# A nanobody against a mixed-charge face of a bacterial integrase

This site on a bacterial integrase asks a binder to deal with both signs of charge at once. Acidic side chains such as aspartate and glutamate share the surface with arginines, and the site spans helices, loops and the C-terminal tail. Burying such groups costs them their water, so a binder has to offer suitable partners in return.

The integrase sequence is: MLTSKDISDAKKRLNKPEGHHEHDDCIRIAYEWLDAQTITKSIGSRQYALKHMIERWAGRYVSQSDVEVAAELHPCIRGKYPFFNISSRLTEPSTTRLEAIGQAMTHHNRESHQTKDYSRHEDTAR

The starting nanobody is: QVQLVESGGGLVQAEGSLRLSCLVSGDLFSLSNLGWYRQAPGKQREFVARISPSGSTLYADSVRGRFTISKDNSKKTLYLQMGSLQPEDTAVYYCRLLGEDEYWGQGTQVTVSS

Backbone model:
């Protein structure tokens, strides 16, 4: 679990003074979503709607800045939103990643989640 | 390209321990999901454990508490520490690298006698 200190330090490194819907759990959610993805050597093709896919998966509003902070914290992720070194064959993360994250599933975004938006599924590809 | 070579299998008595290793060639080791699977005679290959690029682990219920997955990025080696082994753990154990593509080792036999 990302600590509040780790998150605070990453925000300083990125100089991110604003944060709509900012809760440390929103950054933890984004981190868990990114950690489920296949990491590539080079920055991938254009990817859009990343924050919306994350929000729908976790049932919690997540800002672009939350994703940027999470990417900074991840040891293997490189790039600038929305272009990261993750495969365009997106992996649907297991919801077990959210079990310790208190803010997950507290908003209505989950109603829009679609498993078919993902090429891989962590629950069946394990 | 990527090749995976398992070692450390063998014959062990029930309640014994073994440590499996998987040496991975190439430069995808630290970027990939790495896992152990096993296949007993006449059964389908089944999941044992997985470790993500960030070090997050997942275990099958049947091995949780007895097996530990780990890795050493500098040695490009994946490990499975198996404790409290039982005859039903007898299988060929395979390591797997999942990146853009999927790669498997050839397997190592583990046999647990009563």
């Amino acid at each position: 679990m990302l600590t509040s200190k780790d998150i605070s330090d990453a925000k300083k490194r990125l100089n991110k003074p604003e944060g709509h819907h900012e809760h440390d759990d929103c950054i933890r959610i984004a981190y868990e979503w990114l950690d489920a993805q296949t990491i590539t050597k080079s920055i991938g093709s254009r990817q859009y709607a990343l924050k919306h896919m994350i929000e729908r998966w976790a049932g919690r509003y997540v800002s672009q800045s939350d994703v940027e902070v999470a990417a900074e914290l991840h040891p293997c992720i490189r790039g600038k939103y929305p272009f990261f070194n993750i495969s365009s064959r997106l992996t649907e993360p297991s919801t077990t990643r959210l079990e310790a994250i208190g803010q997950a599933m507290t908003h209505h975004n989950r109603e829009s989640h679609q498993t078919k938006d993902y090429s891989r599924h962590e629950d069946t590809a394990r | 390209q990527v090749q995976l070579v398992e070692s450390g299998g063998g014959l062990v008595q029930a309640e014994g321990s073994l440590r499996l290793s998987c040496l991975v060639s190439g430069d995808l080791f630290s970027l990939s999901n790495l896992g152990w699977y096993r296949q007993a005679p006449g059964k389908q290959r089944e999941f044992v454990a997985r470790i993500s690029p960030s070090g997050s682990t997942l275990y099958a219920d049947s091995v949780r508490g007895r097996f530990t997955i780990s890795k050493d990025n500098s040695k490009k080696t994946l490990y499975l520490q198996m404790g409290s082994l039982q005859p039903e753990d007898t299988a060929v154990y395979y390591c797997r690298l999942l990146g853009e593509d999927e790669y498997w080792g050839q397997g190592t036999q583990v046999t647990v006698s009563s």

Residues are numbered sequentially along each chain, without an antibody numbering scheme. All structures and binding effects here are model predictions, not experimental findings. Each round edits the working design, the best so far, and is compared with it.

## CDR3 and the target's tail

The first round makes E102D, shortening a CDR3 glutamate that has no steady target contact. The mutation is predicted to compromise affinity. Asp102 only grazes target Arg126, and the pose shifts: binder Leu31, Asn33 and Leu58 gain contacts, while framework Tyr37 and Phe47 let go of Arg126. The local contacts do not explain the shift.

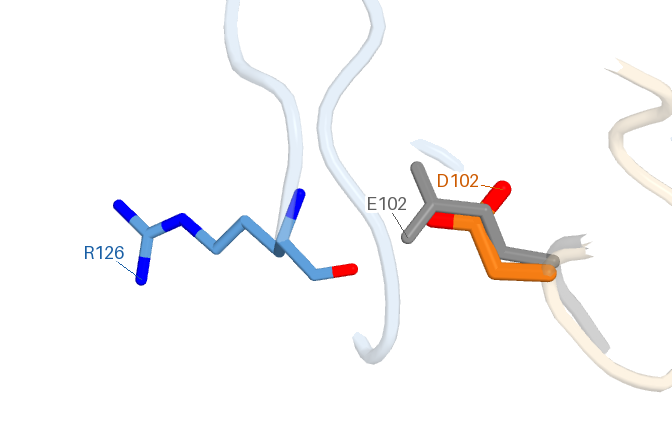
E102D near target Arg126, with the old binder laid onto the new pose, the old side chain gray, the new one orange and target residues blue. These views use one predicted model apiece and draw its polar contacts as dashes; only those that persist from model to model count as bonds in the text.

Next is L98I, at a leucine that packs against target Arg120. With this edit, the binder is expected to bind less strongly. Ile98 merely brushes target Thr38 and Arg120, and the framework again releases Arg126. Branching nearer the backbone may fit less well in this otherwise unchanged loop.

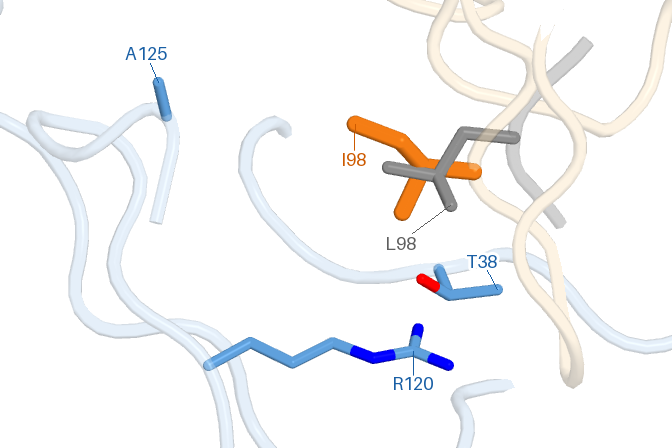
L98I with target Thr38, Arg120 and Ala125.

## CDR2 around target Asp35

S54Y replaces a serine that hydrogen-bonds to target Asp35 and rests against Pro75. For this variant, predicted binding deteriorates sharply, and no reliable pose emerges. Tyrosine keeps a hydroxyl but holds it much farther out, on a ring that probably has no room here.

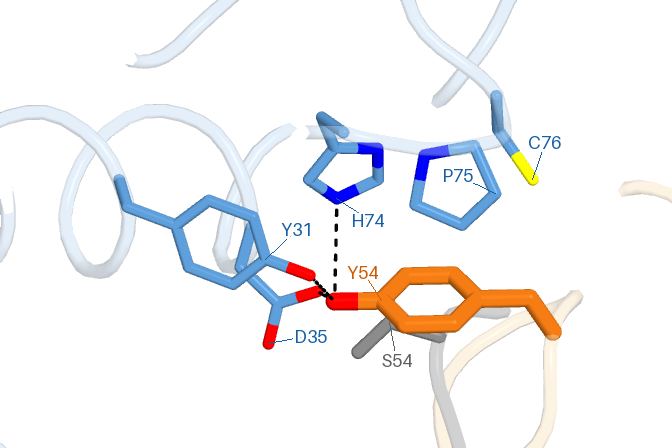
S54Y with target Tyr31, Asp35, His74, Pro75 and Cys76.

L28N/S52N/S54F changes both serines that bond to target Asp35, plus a CDR1 leucine that skims target Lys41. The variant is predicted to bind far worse, with no dependable placement. Losing the hydroxyls is a plausible cause, though the edits cannot be separated.

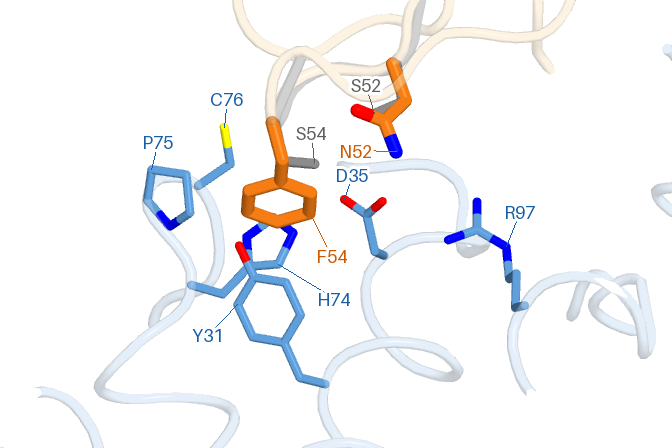
S54F and S52N, laid onto the earlier design's pose, near target Tyr31, Asp35 and Pro75.

## CDR3 along target Arg89 and Arg120

G99I adds a side chain to a glycine whose backbone hydrogen-bonds to target Arg120. The mutation severely compromises predicted affinity. Ile99 makes only glancing contact with target Thr38 and Arg120. That backbone bond disappears, as does the one from binder Glu100 to target Arg89, despite some gains in CDR1 and CDR2. A bulky, branched side chain probably keeps the loop from lying close.

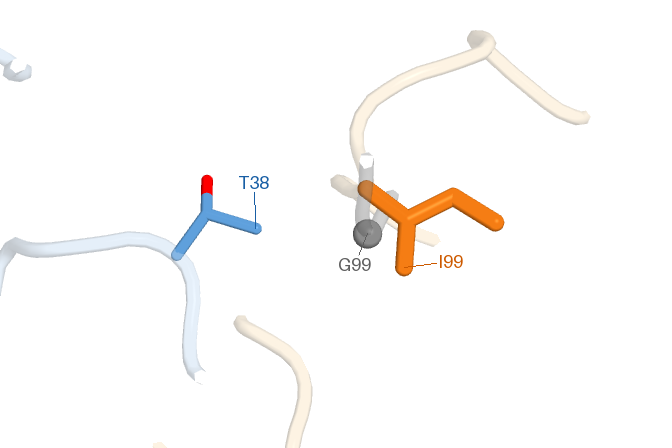
G99I beside target Thr38.

E100D shortens a glutamate that packs on target Thr40, hydrogen-bonds to Ser87 and makes backbone bonds to Arg89 and Arg120. Edited this way, the binder is expected to bind less strongly. Asp100 keeps those bonds but loses the Thr40 packing, and binder Tyr37 loses its bond to target Arg126. The extra methylene seems useful even with the charge conserved.

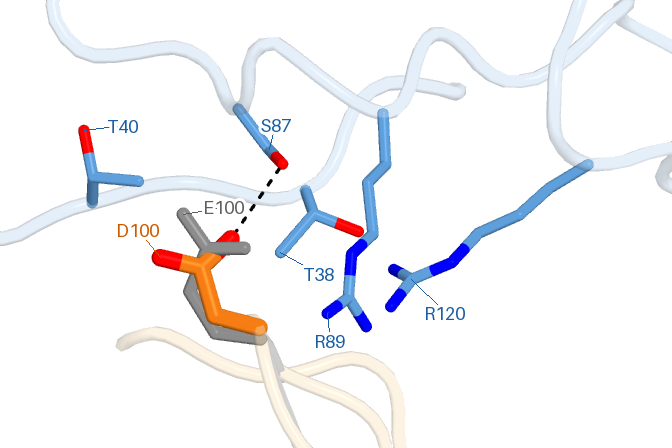
E100D with target Thr38, Thr40, Ser87, Arg89 and Arg120.

R96L removes a binder arginine that hydrogen-bonds to the backbone of target Ala125. Binding deteriorates in the prediction. Leu96 finds no lasting partner, and the framework's packing on target Arg126 goes too. Leucine presumably lacks both the reach and the donor groups to hold the tail.

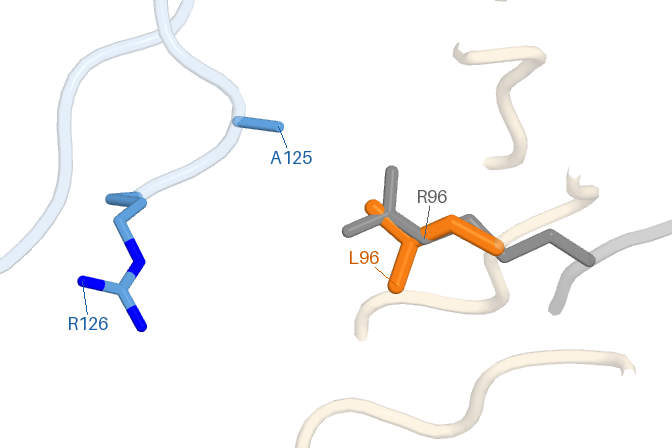
R96L with target Ala125 and Arg126.

E100Y returns to the glutamate that engages target Thr40, Ser87, Arg89 and Arg120. This variant is computed to bind much worse and has no trustworthy pose. Taken with the aspartate result, that suggests a position sensitive to both length and shape.

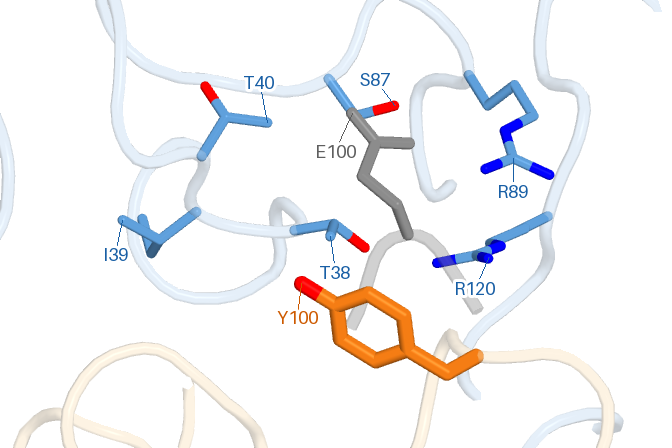
E100Y, laid onto the earlier design's pose, near target Thr40, Ser87, Arg89 and Arg120.

## CDR1 and CDR2 around target residues 32 to 41

L28I/S52N/S54D alters the leucine at the edge of target Lys41 and the serines bonded to target Asp35. The combination greatly compromises predicted affinity, leaving the pose unresolved. Asp54 would put one carboxylate against another, although the other edits may contribute.

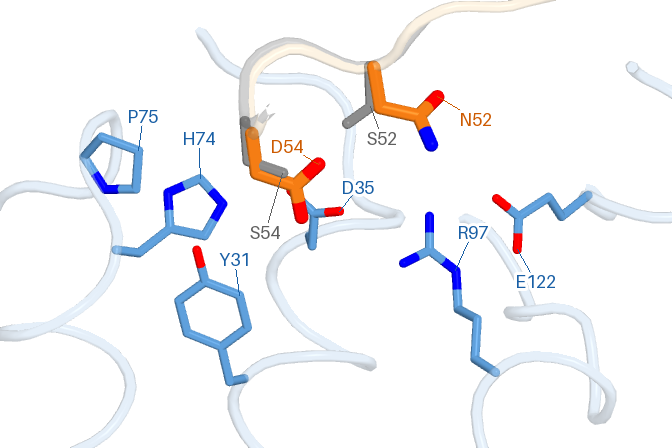
S54D and S52N, laid onto the earlier design's pose, near target Asp35, Pro75 and Arg97.

L31W enlarges a CDR1 leucine that packs on target Ile39 and Lys41. With tryptophan here, the binder is expected to bind less strongly. Trp31 keeps Ile39 but loses Lys41, and binder Tyr37 drops its bond to target Arg126. The broad ring apparently fits this patch less well than leucine.

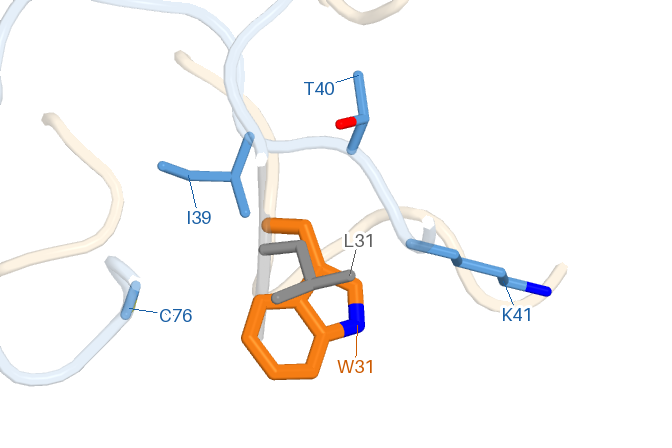
L31W with target Ile39, Thr40, Lys41 and Cys76.

D27E/L31I/R50Y touches binder Asp27, salt-bridged to target Lys41; Leu31, on target Ile39 and Lys41; and Arg50, which pairs with target Glu122 but lies near the like-charged Arg97. Predicted binding deteriorates drastically, and the model cannot settle on a complex. Giving up the Glu122 salt bridge may outweigh any relief from repulsion, but no variant tests this alone.

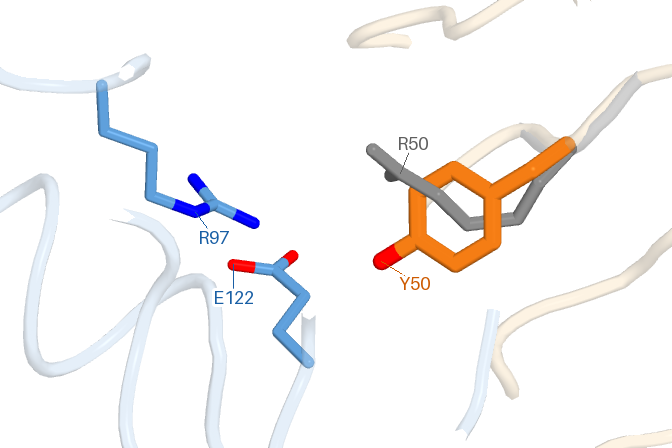
R50Y, laid onto the earlier design's pose, with target Arg97 and Glu122.

S56D puts a charge on a CDR2 serine that makes only light contact with target Asp35. The variant is predicted to bind far worse, without a credible pose. The likely trouble is an acid brought toward target Asp35 and Glu32.

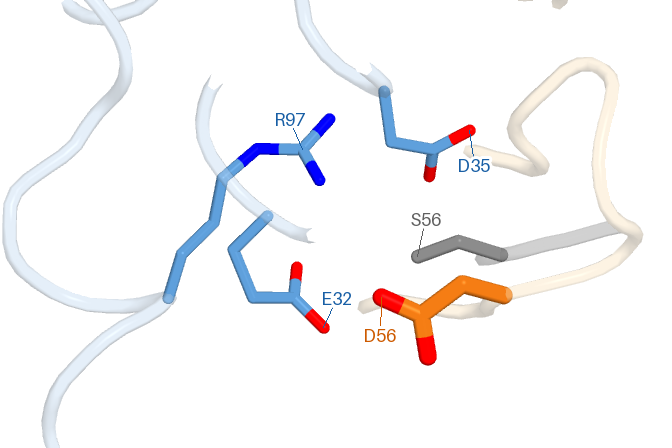
S56D with target Glu32, Asp35 and Arg97.

## Both sides of the site, from target Asp35 to the tail

S52T/L98I/G99A edits the serine at 52, bonded to target Asp35, together with the leucine that packs on target Arg120 and the glycine whose backbone bonds to it. The combination boosts predicted affinity and becomes the working design. Thr52 keeps the hydrogen bond and adds packing on Asp35. Ala99 preserves the backbone bond that isoleucine lost, Ile98 touches the target lightly, and binder Glu102 gains a salt bridge to Arg120.

No single edit can take the credit, and L98I was unfavorable alone. The framework's contacts with target Arg126 vanish here too, so their loss is probably not the whole explanation for earlier setbacks.

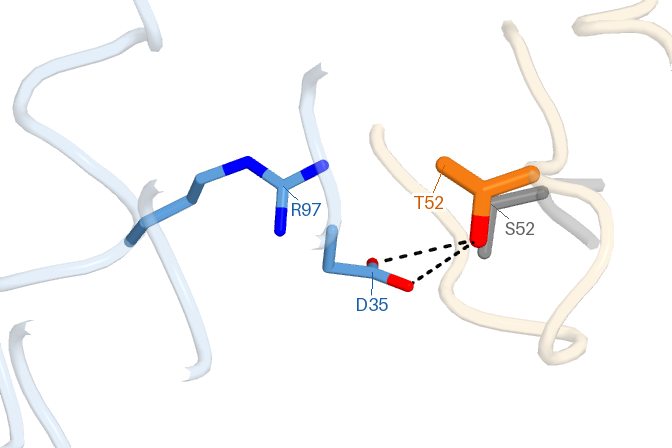
S52T with target Asp35 and Arg97.

S54I/S56I/E102D replaces the serine on target Asp35 and Pro75, the serine skirting Asp35 and Arg97, and the glutamate now paired with Arg120. So edited, the binder is expected to bind much less strongly, and its placement is uncertain. Hydrophobic groups beside Asp35 and a shorter reach toward Arg120 could each be costly.

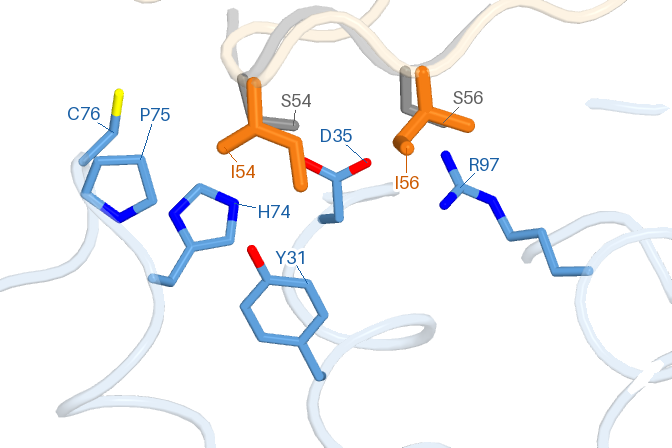
S54I and S56I near target Tyr31, Asp35, Pro75 and Arg97.

L58M changes a CDR2 leucine that now packs on target Thr124. Predicted binding persists essentially unchanged, and the working design keeps leucine. Met58 brushes target Ser94, Thr96 and Glu122, which suggests a position with some latitude for flexible hydrophobic side chains.

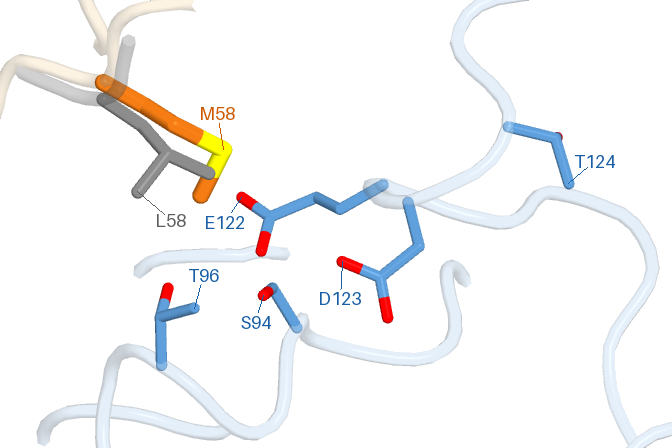
L58M with target Ser94, Thr96, Glu122, Asp123 and Thr124.

## The CDR2 turn

P53A removes a proline ring that now rests on target Cys76. The variant is predicted to bind better, and the edit is carried forward. Ala53 itself only grazes target Ile39 and Cys76. The gains lie elsewhere: binder Asn33 bonds to the backbone of target Gln37, and binder Arg45 and Arg50 pack on target Ala125 and Glu122, respectively. Freeing the turn from proline's constraint may let the binder seat better.

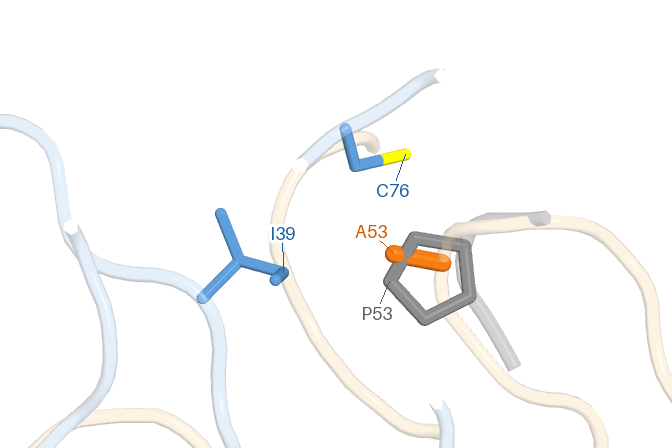
P53A with target Ile39 and Cys76.

S56R lengthens the serine that lies loosely by target Asp35 and Arg97. The mutation boosts predicted affinity and joins the working design. Arg56 forms a salt bridge with target Glu32 and packs on Asp35, although it sits near target Arg97. Binder Arg64 also pairs with target Glu99, and binder Arg50 no longer crowds Arg97. Since aspartate at 56 was so unfavorable, the target's acids appear to matter more here than its arginine.

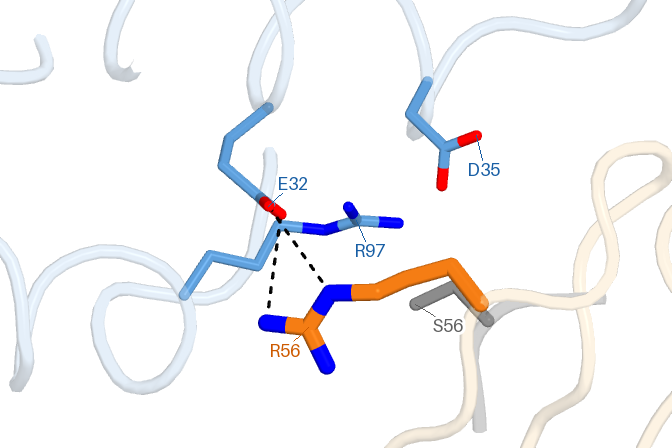
S56R with target Glu32, Asp35 and Arg97.

A53S adds a hydroxyl to the alanine that lightly contacts target Ile39 and Cys76. With this edit, the binder is expected to bind about as strongly, so alanine stays. Ser53 packs on Cys76, while binder Arg56 loses its packing on target Asp35. Either small residue seems to suit the turn.

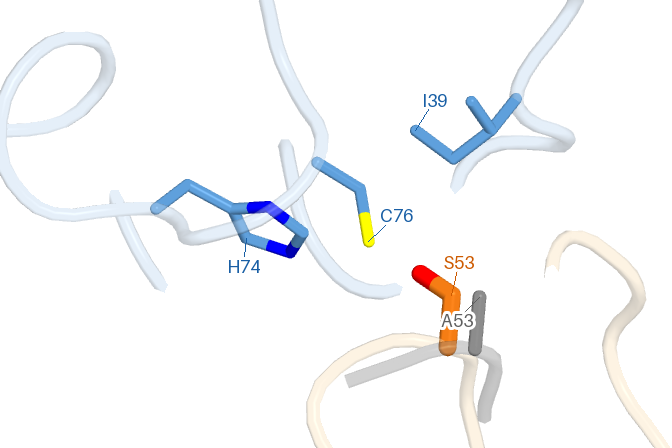
A53S with target Ile39, His74 and Cys76.

## What this target wants

The best design carries S52T/P53A/S56R/L98I/G99A. It is predicted to bind far better than the start, with a confidently modelled interface.

Its sequence is: QVQLVESGGGLVQAEGSLRLSCLVSGDLFSLSNLGWYRQAPGKQREFVARITASGRTLYADSVRGRFTISKDNSKKTLYLQMGSLQPEDTAVYYCRLIAEDEYWGQGTQVTVSS

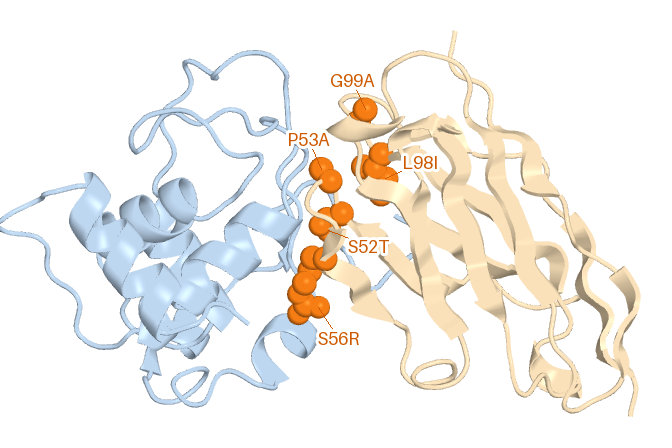
The final complex, with the target pale blue, the binder pale orange and side chains that differ from the start as orange spheres.

Around target Asp35 and Glu32, the predictions favor small hydroxyl side chains at binder positions 52 and 54, a small residue without proline's ring at 53, and arginine at 56. Every variant that replaces Ser54 fares badly, although only tyrosine is tested alone.

Along target Arg89 and Arg120, they favor a close-lying CDR3 backbone, with glycine or alanine at 99 and a full-length glutamate at 100. In the final model, binder Ile98 packs on Arg120, and Asp101 and Glu102 form salt bridges with Arg89 and Arg120, respectively. Toward the tail, binder Arg50 pairs with target Glu122 and binder Arg96 bonds to the Ala125 backbone, while framework Tyr37, Arg45 and Phe47 supply packing. Leucine suits binder position 31 against target Lys41, and 58 accepts leucine or methionine.

The predictions argue against bulk at binder positions 31, 54, 99 and 100, against shortening the CDR3 glutamates or trading Arg96 for leucine, and against any new acid facing target Glu32 and Asp35.